# Fitting a minibinder to a CopG family regulator

The surface this binder covers is a set of strands and short loops, with hydrophobic side chains and exposed backbone bordered by lysines. It belongs to a CopG family transcriptional regulator from Bacillales. The 94-residue minibinder meets it with helix 3, helix 4 and a short strand between them.

Target sequence: MAETEKITINMNVVDLGKVDLLVEQGFYSNRTDFIKTSIRNQLSIHANVVDNIITDKSYVIGVSHYNRESLEKVLEQNKILDIKVVGMLVFADDIDEELAIKTIKSLKVFGVLKATPEIKKVLKQ

Starting binder: SDEEYEKIEKLLKEKGFTKEEIEKIMKKAKELAEKYKKEGPELAKFFLKMIIAFLEDEPYYEASEKVEKFFEKYMDEIKDFMLEIMEIIEKKNQ

Every structure and every effect on binding described here comes from computation, not experiment. Each mutant is made from the baseline, the best design so far, and compared with it.

## Helix 4 and the binder's strand

Q: In helix 4, tyrosine goes in place of Phe71, which touches target Gly87, Gly111 and Val112, and glutamate in place of Leu83, which touches target Ile61. If built, would this mutant beat the baseline?

A: The prediction is yes, and both mutations carry forward. Tyr71 trades target Gly111 for Met88, while Glu83 stays against Ile61. Binder Lys79 gains target Gly62, and binder Met75 loses Gly87. Keeping a ring while adding a hydroxyl may suit this backbone-rich spot, but neither mutation is tested alone.

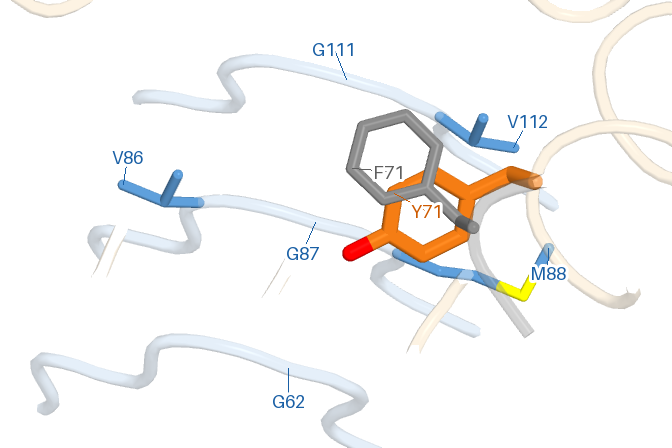
Tyrosine in place of Phe71 near target Gly87, Met88 and Val112, with the old side chain gray, the new one orange and the target blue. In every panel, a dashed line is a polar contact in that particular model; the text counts only contacts that most of the models share.

Q: Tyr61, on the binder's strand, rests against target Val109 and Leu113. Would you keep or drop asparagine in its place?

A: Drop it; predicted binding suffers. The mutant has no reliable placement on the target. A small polar amide probably cannot cover these hydrophobic residues as a ring does.

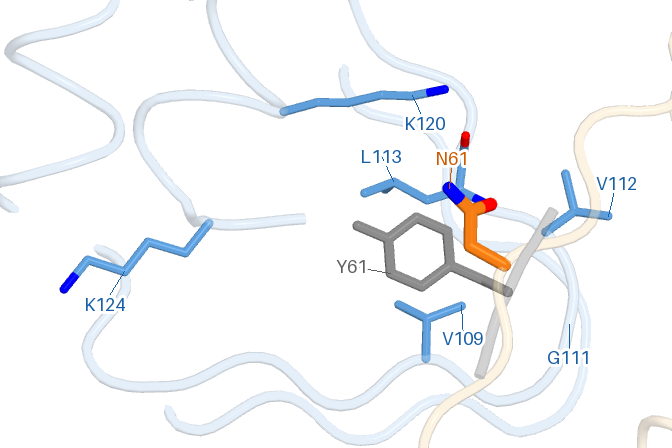
Asparagine in place of Tyr61, with target Val109 and Leu113.

Q: Serine goes in place of loop residue Ala63, which has no consistent target contact, and lysine in place of helix 4's Glu72, which touches target Met88. Is the pair harmful or helpful?

A: Helpful in the model, so this becomes the baseline. Ser63 hydrogen-bonds to target Lys120 and the Leu113 backbone. Lys72 keeps Met88 but sits near the like-charged target Lys114. Binder Glu62 gains a backbone bond to Leu113, and binder Glu68 a salt bridge to Lys114, although target Val112 and Gly62 each lose some contact. The new polar bonds plausibly outweigh the repulsion.

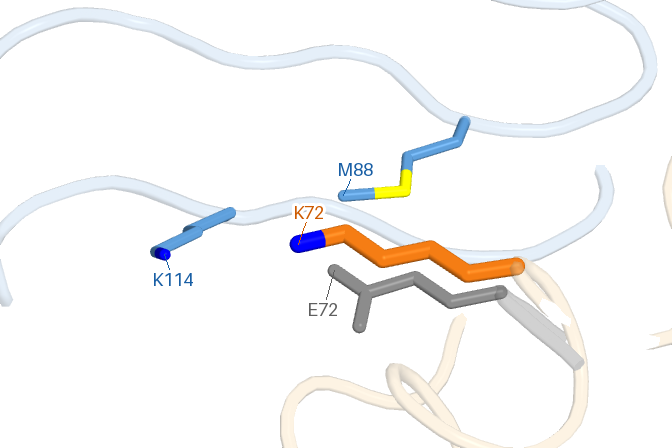
Lysine in place of Glu72, with target Met88 and Lys114.

Q: Lys79, in helix 4, lies against target Ile61. Does tyrosine in its place strengthen, weaken or preserve binding?

A: It weakens binding greatly, by this estimate, and the complex becomes uncertain. Lysine's slender, flexible chain may fit where a rigid ring cannot.

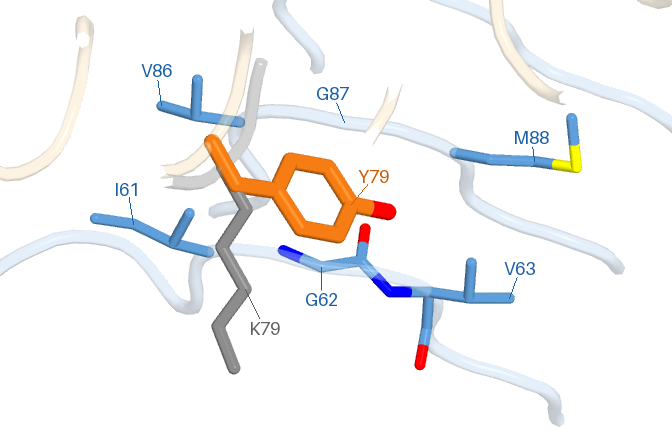
Tyrosine in place of Lys79, near target Ile61, Gly62 and Val63.

## Helix 3 and its neighbours

Q: Methionine goes in place of helix 3's Ala53, which grazes target Phe110, and proline in place of helix 4's Met75, which touches target Val63. How does the interaction change?

A: The predicted interaction is sharply diminished, with no dependable binding position. Proline could disrupt the helix and methionine could crowd Phe110; either might be responsible.

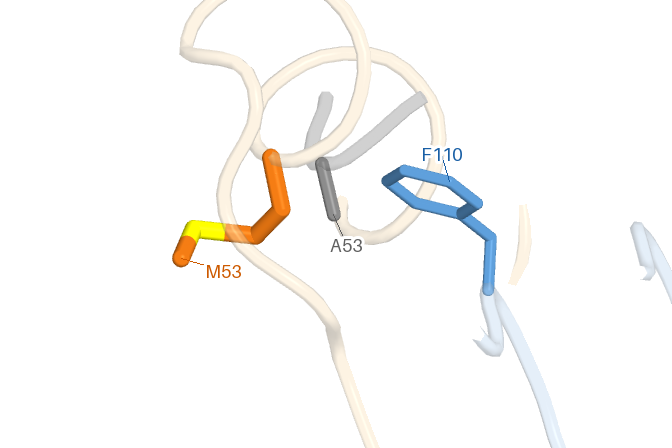
Methionine in place of Ala53, beside target Phe110.

Q: Met50, in helix 3, contacts target Val86, Phe110 and Gly111. With isoleucine in its place, is the mutant a stronger binder?

A: No, the two are predicted to be about equivalent, and the baseline stays. Ile50 keeps Phe110 and Gly111 but loses Val86, which suggests that a shorter hydrophobic side chain is enough here.

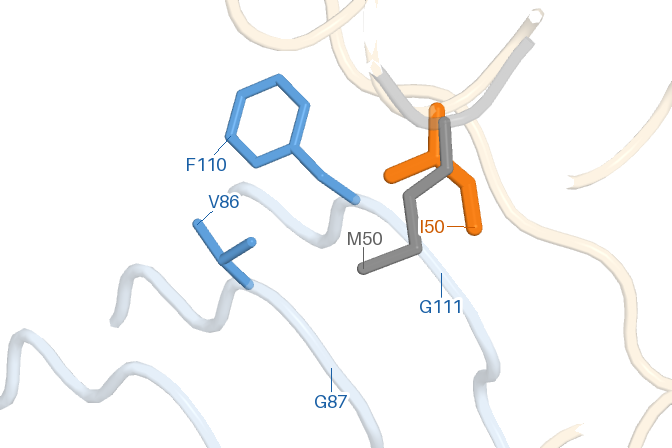
Isoleucine in place of Met50, with target Val86, Phe110 and Gly111.

## The strand and the start of helix 4

Q: Leucine goes in place of Tyr60, whose backbone pairs with target Val109 and Gly111, and aspartate in place of Tyr71, which covers target Gly87, Met88 and Val112. Would this mutant outdo the baseline?

A: Probably not; it is expected to fall far short, and no trustworthy complex emerges. Leucine can in principle make the same backbone bonds, so a charge on the nonpolar patch is the likelier problem, though the effects are not separated.

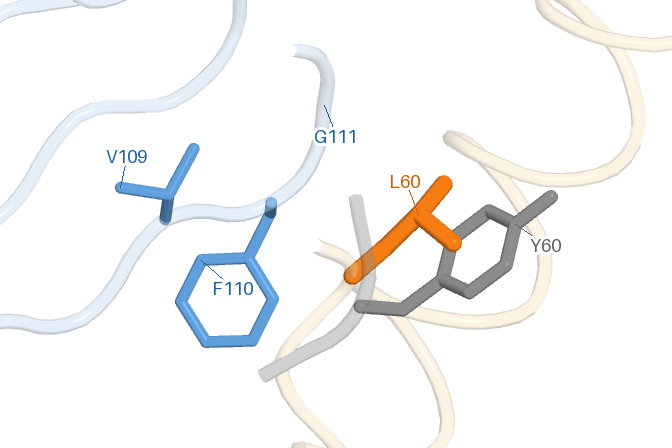
Leucine in place of Tyr60, along target Val109, Phe110 and Gly111.

Q: Binder Glu68 touches target Met88 and forms a salt bridge with target Lys114. Would you keep or drop lysine in its place?

A: Drop it; modelled binding suffers. Lys68 still touches Lys114, but the salt bridge and the Met88 contact are gone. Binder Phe46 gains target Val112 and binder Tyr61 gains target Gln125, apparently too little to offset turning attraction into repulsion.

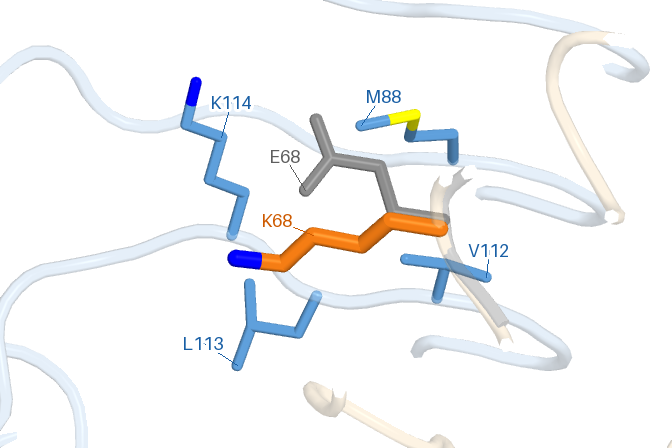
Lysine in place of Glu68, with target Met88 and Lys114.

Q: In this baseline, Tyr61 touches target Val109, Val112 and Leu113. Is arginine in its place harmful or helpful?

A: Very harmful, the prediction says, and the binder's position is unresolved. Long arginine and short asparagine both lose to tyrosine, so the site probably wants a broad, largely nonpolar face.

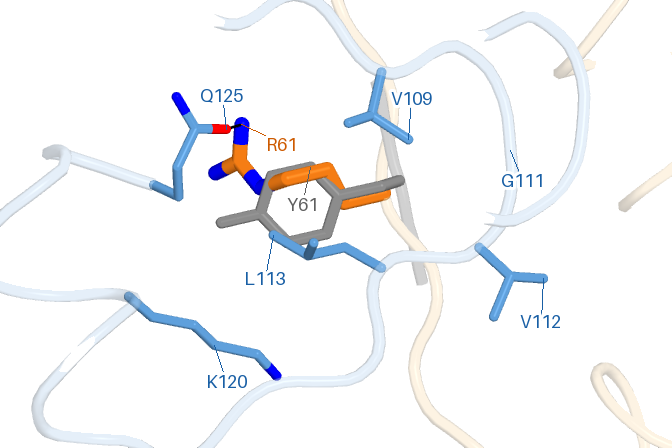
Arginine in place of Tyr61, near target Val109, Val112 and Leu113.

Q: The backbone of binder Glu62 hydrogen-bonds to target Gly111 and Leu113. What is your estimate for binding with isoleucine in its place?

A: Much weaker, by this estimate, with no credible docked arrangement. The contacts do not explain this, since isoleucine has the same backbone groups and usually suits strands.

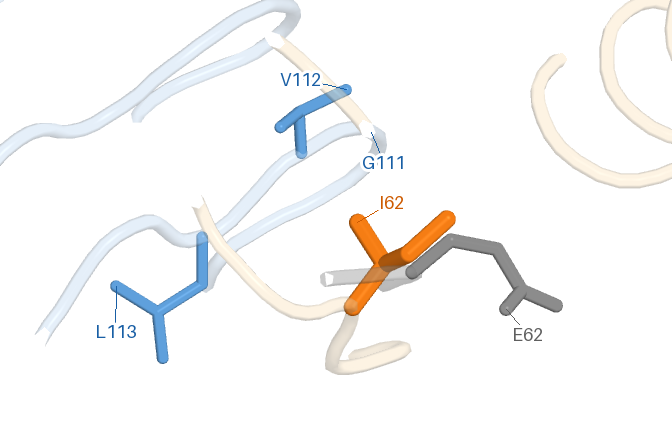
Isoleucine in place of Glu62, overlaid on the baseline's pose beside target Gly111, Val112 and Leu113.

## The far end of helix 4 and the loop before the strand

Q: Binder Lys79 and Glu83 both lean on target Ile61. How does valine in place of each alter the interaction?

A: The computed interaction is greatly diminished, and the placement is unreliable. Valine is hydrophobic, but it is short and a poor helix former, so the pair may lose reach or unsettle helix 4.

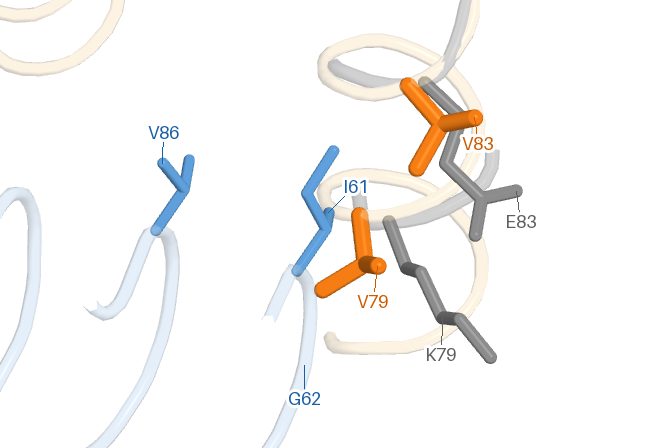
Valines in place of Lys79 and Glu83, overlaid on the baseline's pose near target Ile61.

Q: Asparagine goes in place of loop residue Asp57, salt-bridged to target Lys108, and leucine in place of helix 4's Met86, which touches target Ile61. Is this a stronger binder?

A: No, it is predicted to be far weaker and finds no clear position. Neutral asparagine cannot form the salt bridge, a plausible cause, although leucine may share the blame.

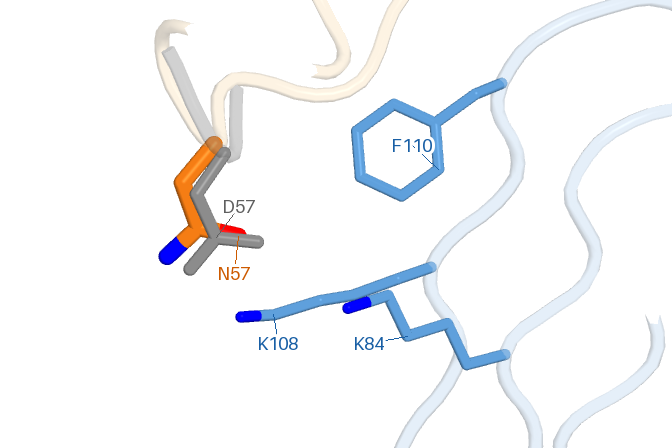
Asparagine in place of Asp57, overlaid on the baseline's pose with target Lys84, Lys108 and Phe110.

Q: Binder Glu58, in the same loop, only brushes target Phe110. Would a mutant with methionine in its place beat the baseline?

A: Probably not; the prediction falls far short and leaves the complex undefined. So faint a contact does not explain the loss, though negative charge may matter near the target's lysines.

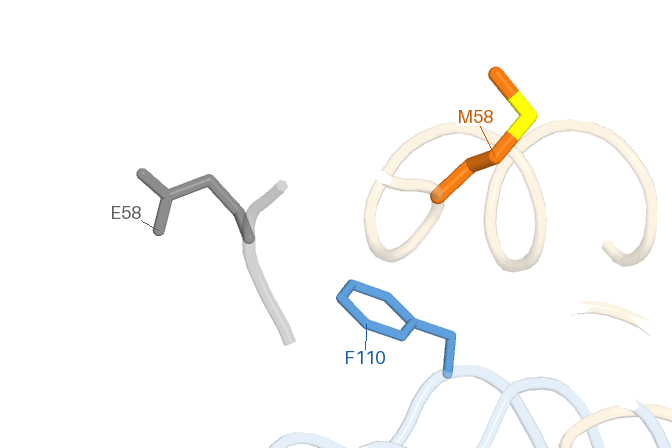
Methionine in place of Glu58, overlaid on the baseline's pose next to target Phe110.

Q: Met82, in helix 4, touches target Val86. Would you keep or drop phenylalanine in its place?

A: Keep it; predicted binding improves, and this is the new baseline. Phe82 retains Val86 and also reaches target Ile61. This mutation stands alone, so the gain is its own, probably because the ring spans both hydrophobic side chains.

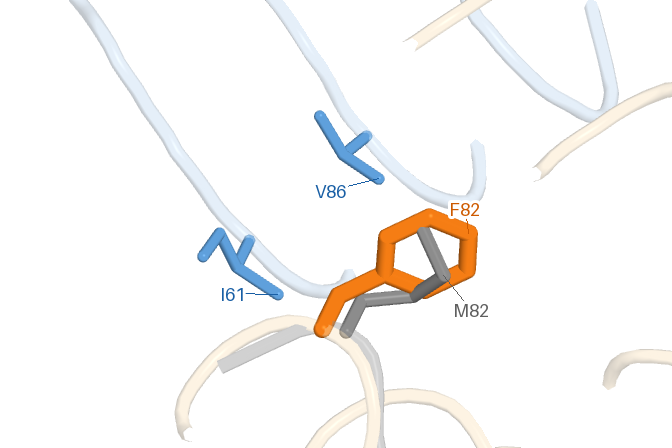
Phenylalanine in place of Met82, with target Ile61 and Val86.

Q: Glutamate goes in place of Lys72, which touches target Met88 near Lys114, and lysine in place of Met86, which touches target Ile61. Harmful or helpful?

A: Neither; the model finds it roughly neutral, and the baseline is unchanged. Glu72 keeps Met88 without the like-charge pairing, and Lys86 adds target Tyr59. Binder Glu68 gains target Val112, while binder Phe54 loses Phe110. The effects may be small or may cancel.

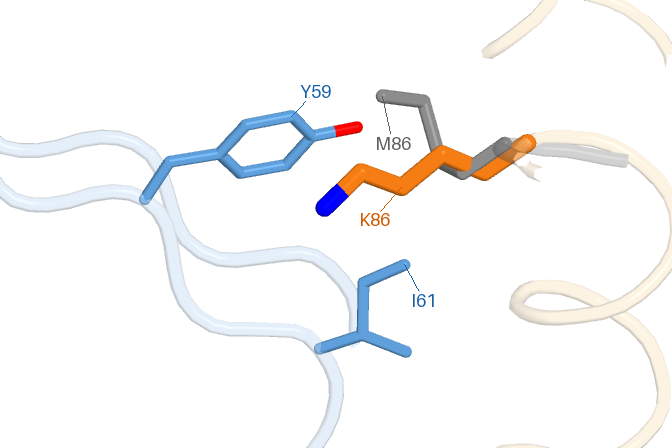
Lysine in place of Met86, with target Tyr59 and Ile61.

## Across the helices, loops and strand

Q: This mutant has tryptophan in place of Phe54, leucine in place of Glu62, valine in place of Ser63 and alanine in place of Glu68. Phe54 touches target Val86 and Phe110; Glu62 pairs with the backbone of Gly111 and Leu113; Ser63 bonds to Leu113 and Lys120; and Glu68 meets Met88 and Lys114. Is binding strengthened, weakened or preserved?

A: Severely weakened, by this estimate, with no convincing complex. Removing both the serine hydroxyl and the salt bridge to Lys114 is probably costly, but no single mutation can be blamed.

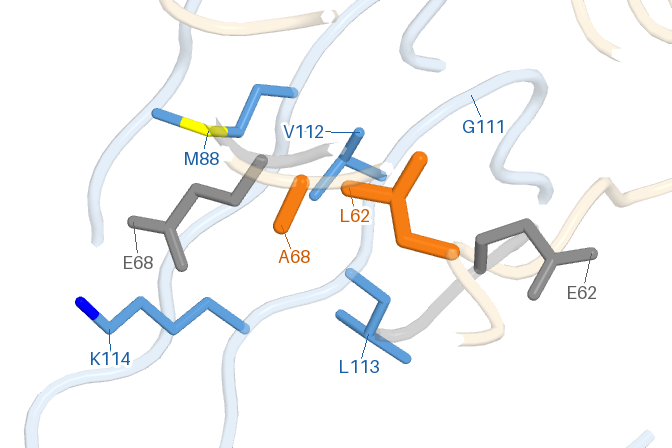
Leucine in place of Glu62 and alanine in place of Glu68, overlaid on the baseline's pose near target Met88, Leu113 and Lys114.

Q: Valine goes in place of Met50, threonine in place of Ile51, arginine in place of Met75 and lysine in place of Met86. Met50 touches target Val86, Phe110 and Gly111, Ile51 has no regular partner, Met75 touches target Val63, and Met86 touches target Ile61. How does the interaction change?

A: The predicted interaction is enhanced, and all four carry forward. Val50 keeps Phe110 and Gly111, Thr51 still lacks a partner, Arg75 stays on Val63, and Lys86 adds target Tyr59. Long charged residues can lay their carbon chains on hydrophobic patches while their tips stay in water. The source of the gain is unclear, since Lys86 also appears in the earlier neutral pair.

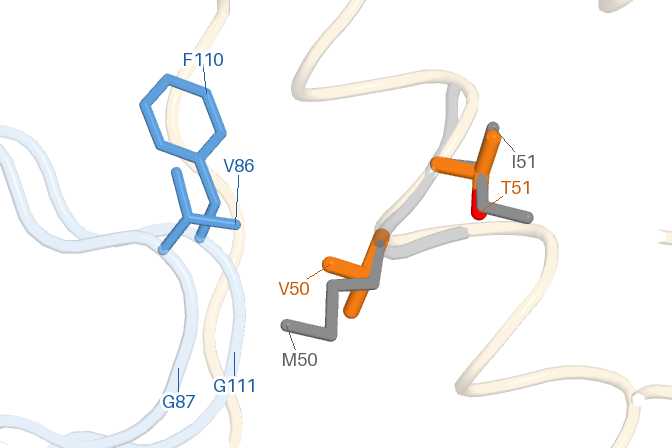
Valine in place of Met50 and threonine in place of Ile51, with target Val86, Phe110 and Gly111.

Q: Glutamine goes in place of both Pro59 and Glu68, glycine in place of Val67, and glutamate in place of Lys79. Pro59 touches target Lys108 and Phe110, Val67 grazes Val112, Glu68 meets Met88 and Lys114, and Lys79 touches Ile61. Is this a stronger binder?

A: No, it is modelled as far weaker, and the binder shifts position. Gln59 lands on target Ser64, Gly67 skims Ile61, Gln68 skims Tyr59 and Ile61, and Glu79 has no steady partner. Binder Ala53, Tyr61 and Ser63 lose target Phe110, Gln125 and Lys120, respectively. Losing the salt bridge while loosening the loop and helix may release the original alignment.

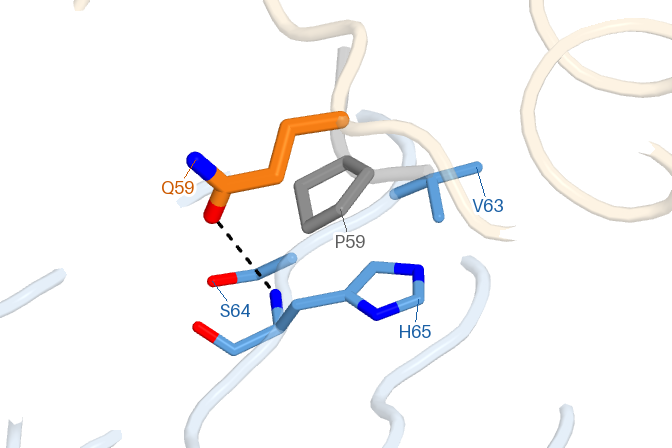
Glutamine in place of Pro59 near target Val63, Ser64 and His65, with the old binder overlaid on the new pose.

Q: Isoleucine goes in place of Pro59, which touches target Lys108 and Phe110, and glutamine in place of Glu62, which pairs with target Gly111 and Leu113. Would this mutant beat the baseline?

A: Probably not; it is expected to fall far short, without a well-defined complex. Proline may shape the entry to the strand, and the charge at 62 may matter, but this pair cannot distinguish those ideas.

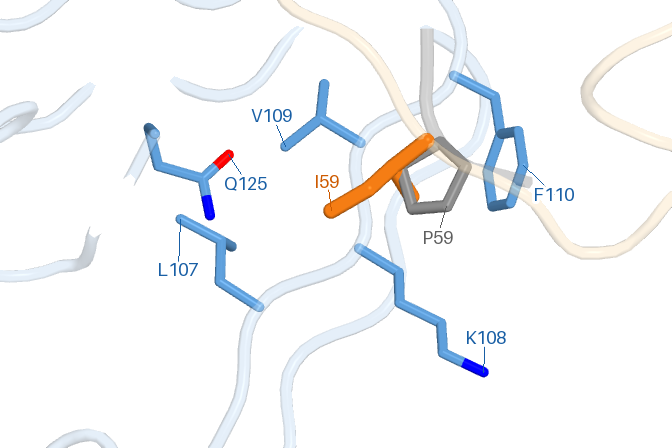
Isoleucine in place of Pro59, overlaid on the baseline's pose near target Lys108 and Phe110.

## What this surface asks of a binder

The best design is the mutant that introduces Val50, Thr51, Arg75 and Lys86, retaining Ser63, Tyr71, Lys72, Phe82 and Glu83 from earlier baselines. It is predicted to bind far better than the start, with a confidently modelled interface in which Tyr71 also hydrogen-bonds to the backbone of target Gly62.

Final binder: SDEEYEKIEKLLKEKGFTKEEIEKIMKKAKELAEKYKKEGPELAKFFLKVTIAFLEDEPYYESSEKVEKFYKKYRDEIKDFFEEIKEIIEKKNQ

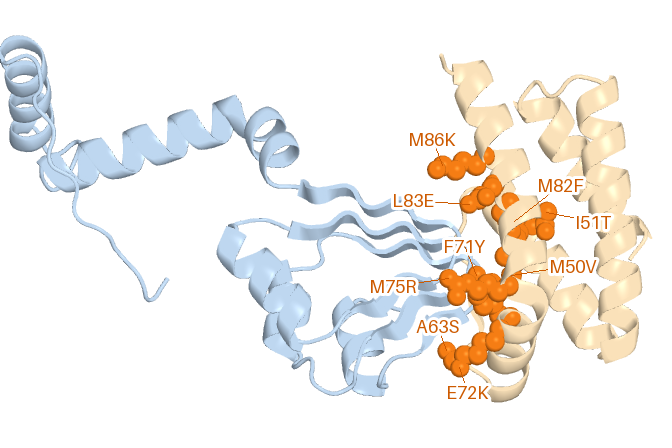
The final complex, with the target pale blue, the binder pale orange and side chains that differ from the start as orange spheres.

The predictions favor a binder strand, residues 60 to 62, paired with the target backbone from Val109 to Leu113. They favor tyrosine at binder position 61 over target Val109 and Leu113, and glutamate at 62, although its advantage is unexplained. Serine at 63 offers a hydroxyl to target Leu113 and Lys120.

Around that strand, they favor acids facing the target's lysines: binder Glu68 for Lys114 and, less directly tested, Asp57 for Lys84 and Lys108. Binder rings suit the nonpolar patches, with Tyr71 over target Met88 and Val112, and Phe82 across Ile61 and Val86. Position 50 accepts several aliphatic side chains against target Phe110. Long, flexible residues at binder positions 75, 79, 83 and 86 line target Tyr59, Ile61 and Val63, even when charged.

The clearest things to avoid, by these predictions, are asparagine or arginine at binder position 61, lysine at 68, tyrosine at 79, and hydrophobic replacements for Glu58 or Glu62. Replacing Pro59 or putting proline or glycine into helix 4 also looks risky, though those mutations appear only in combination with others.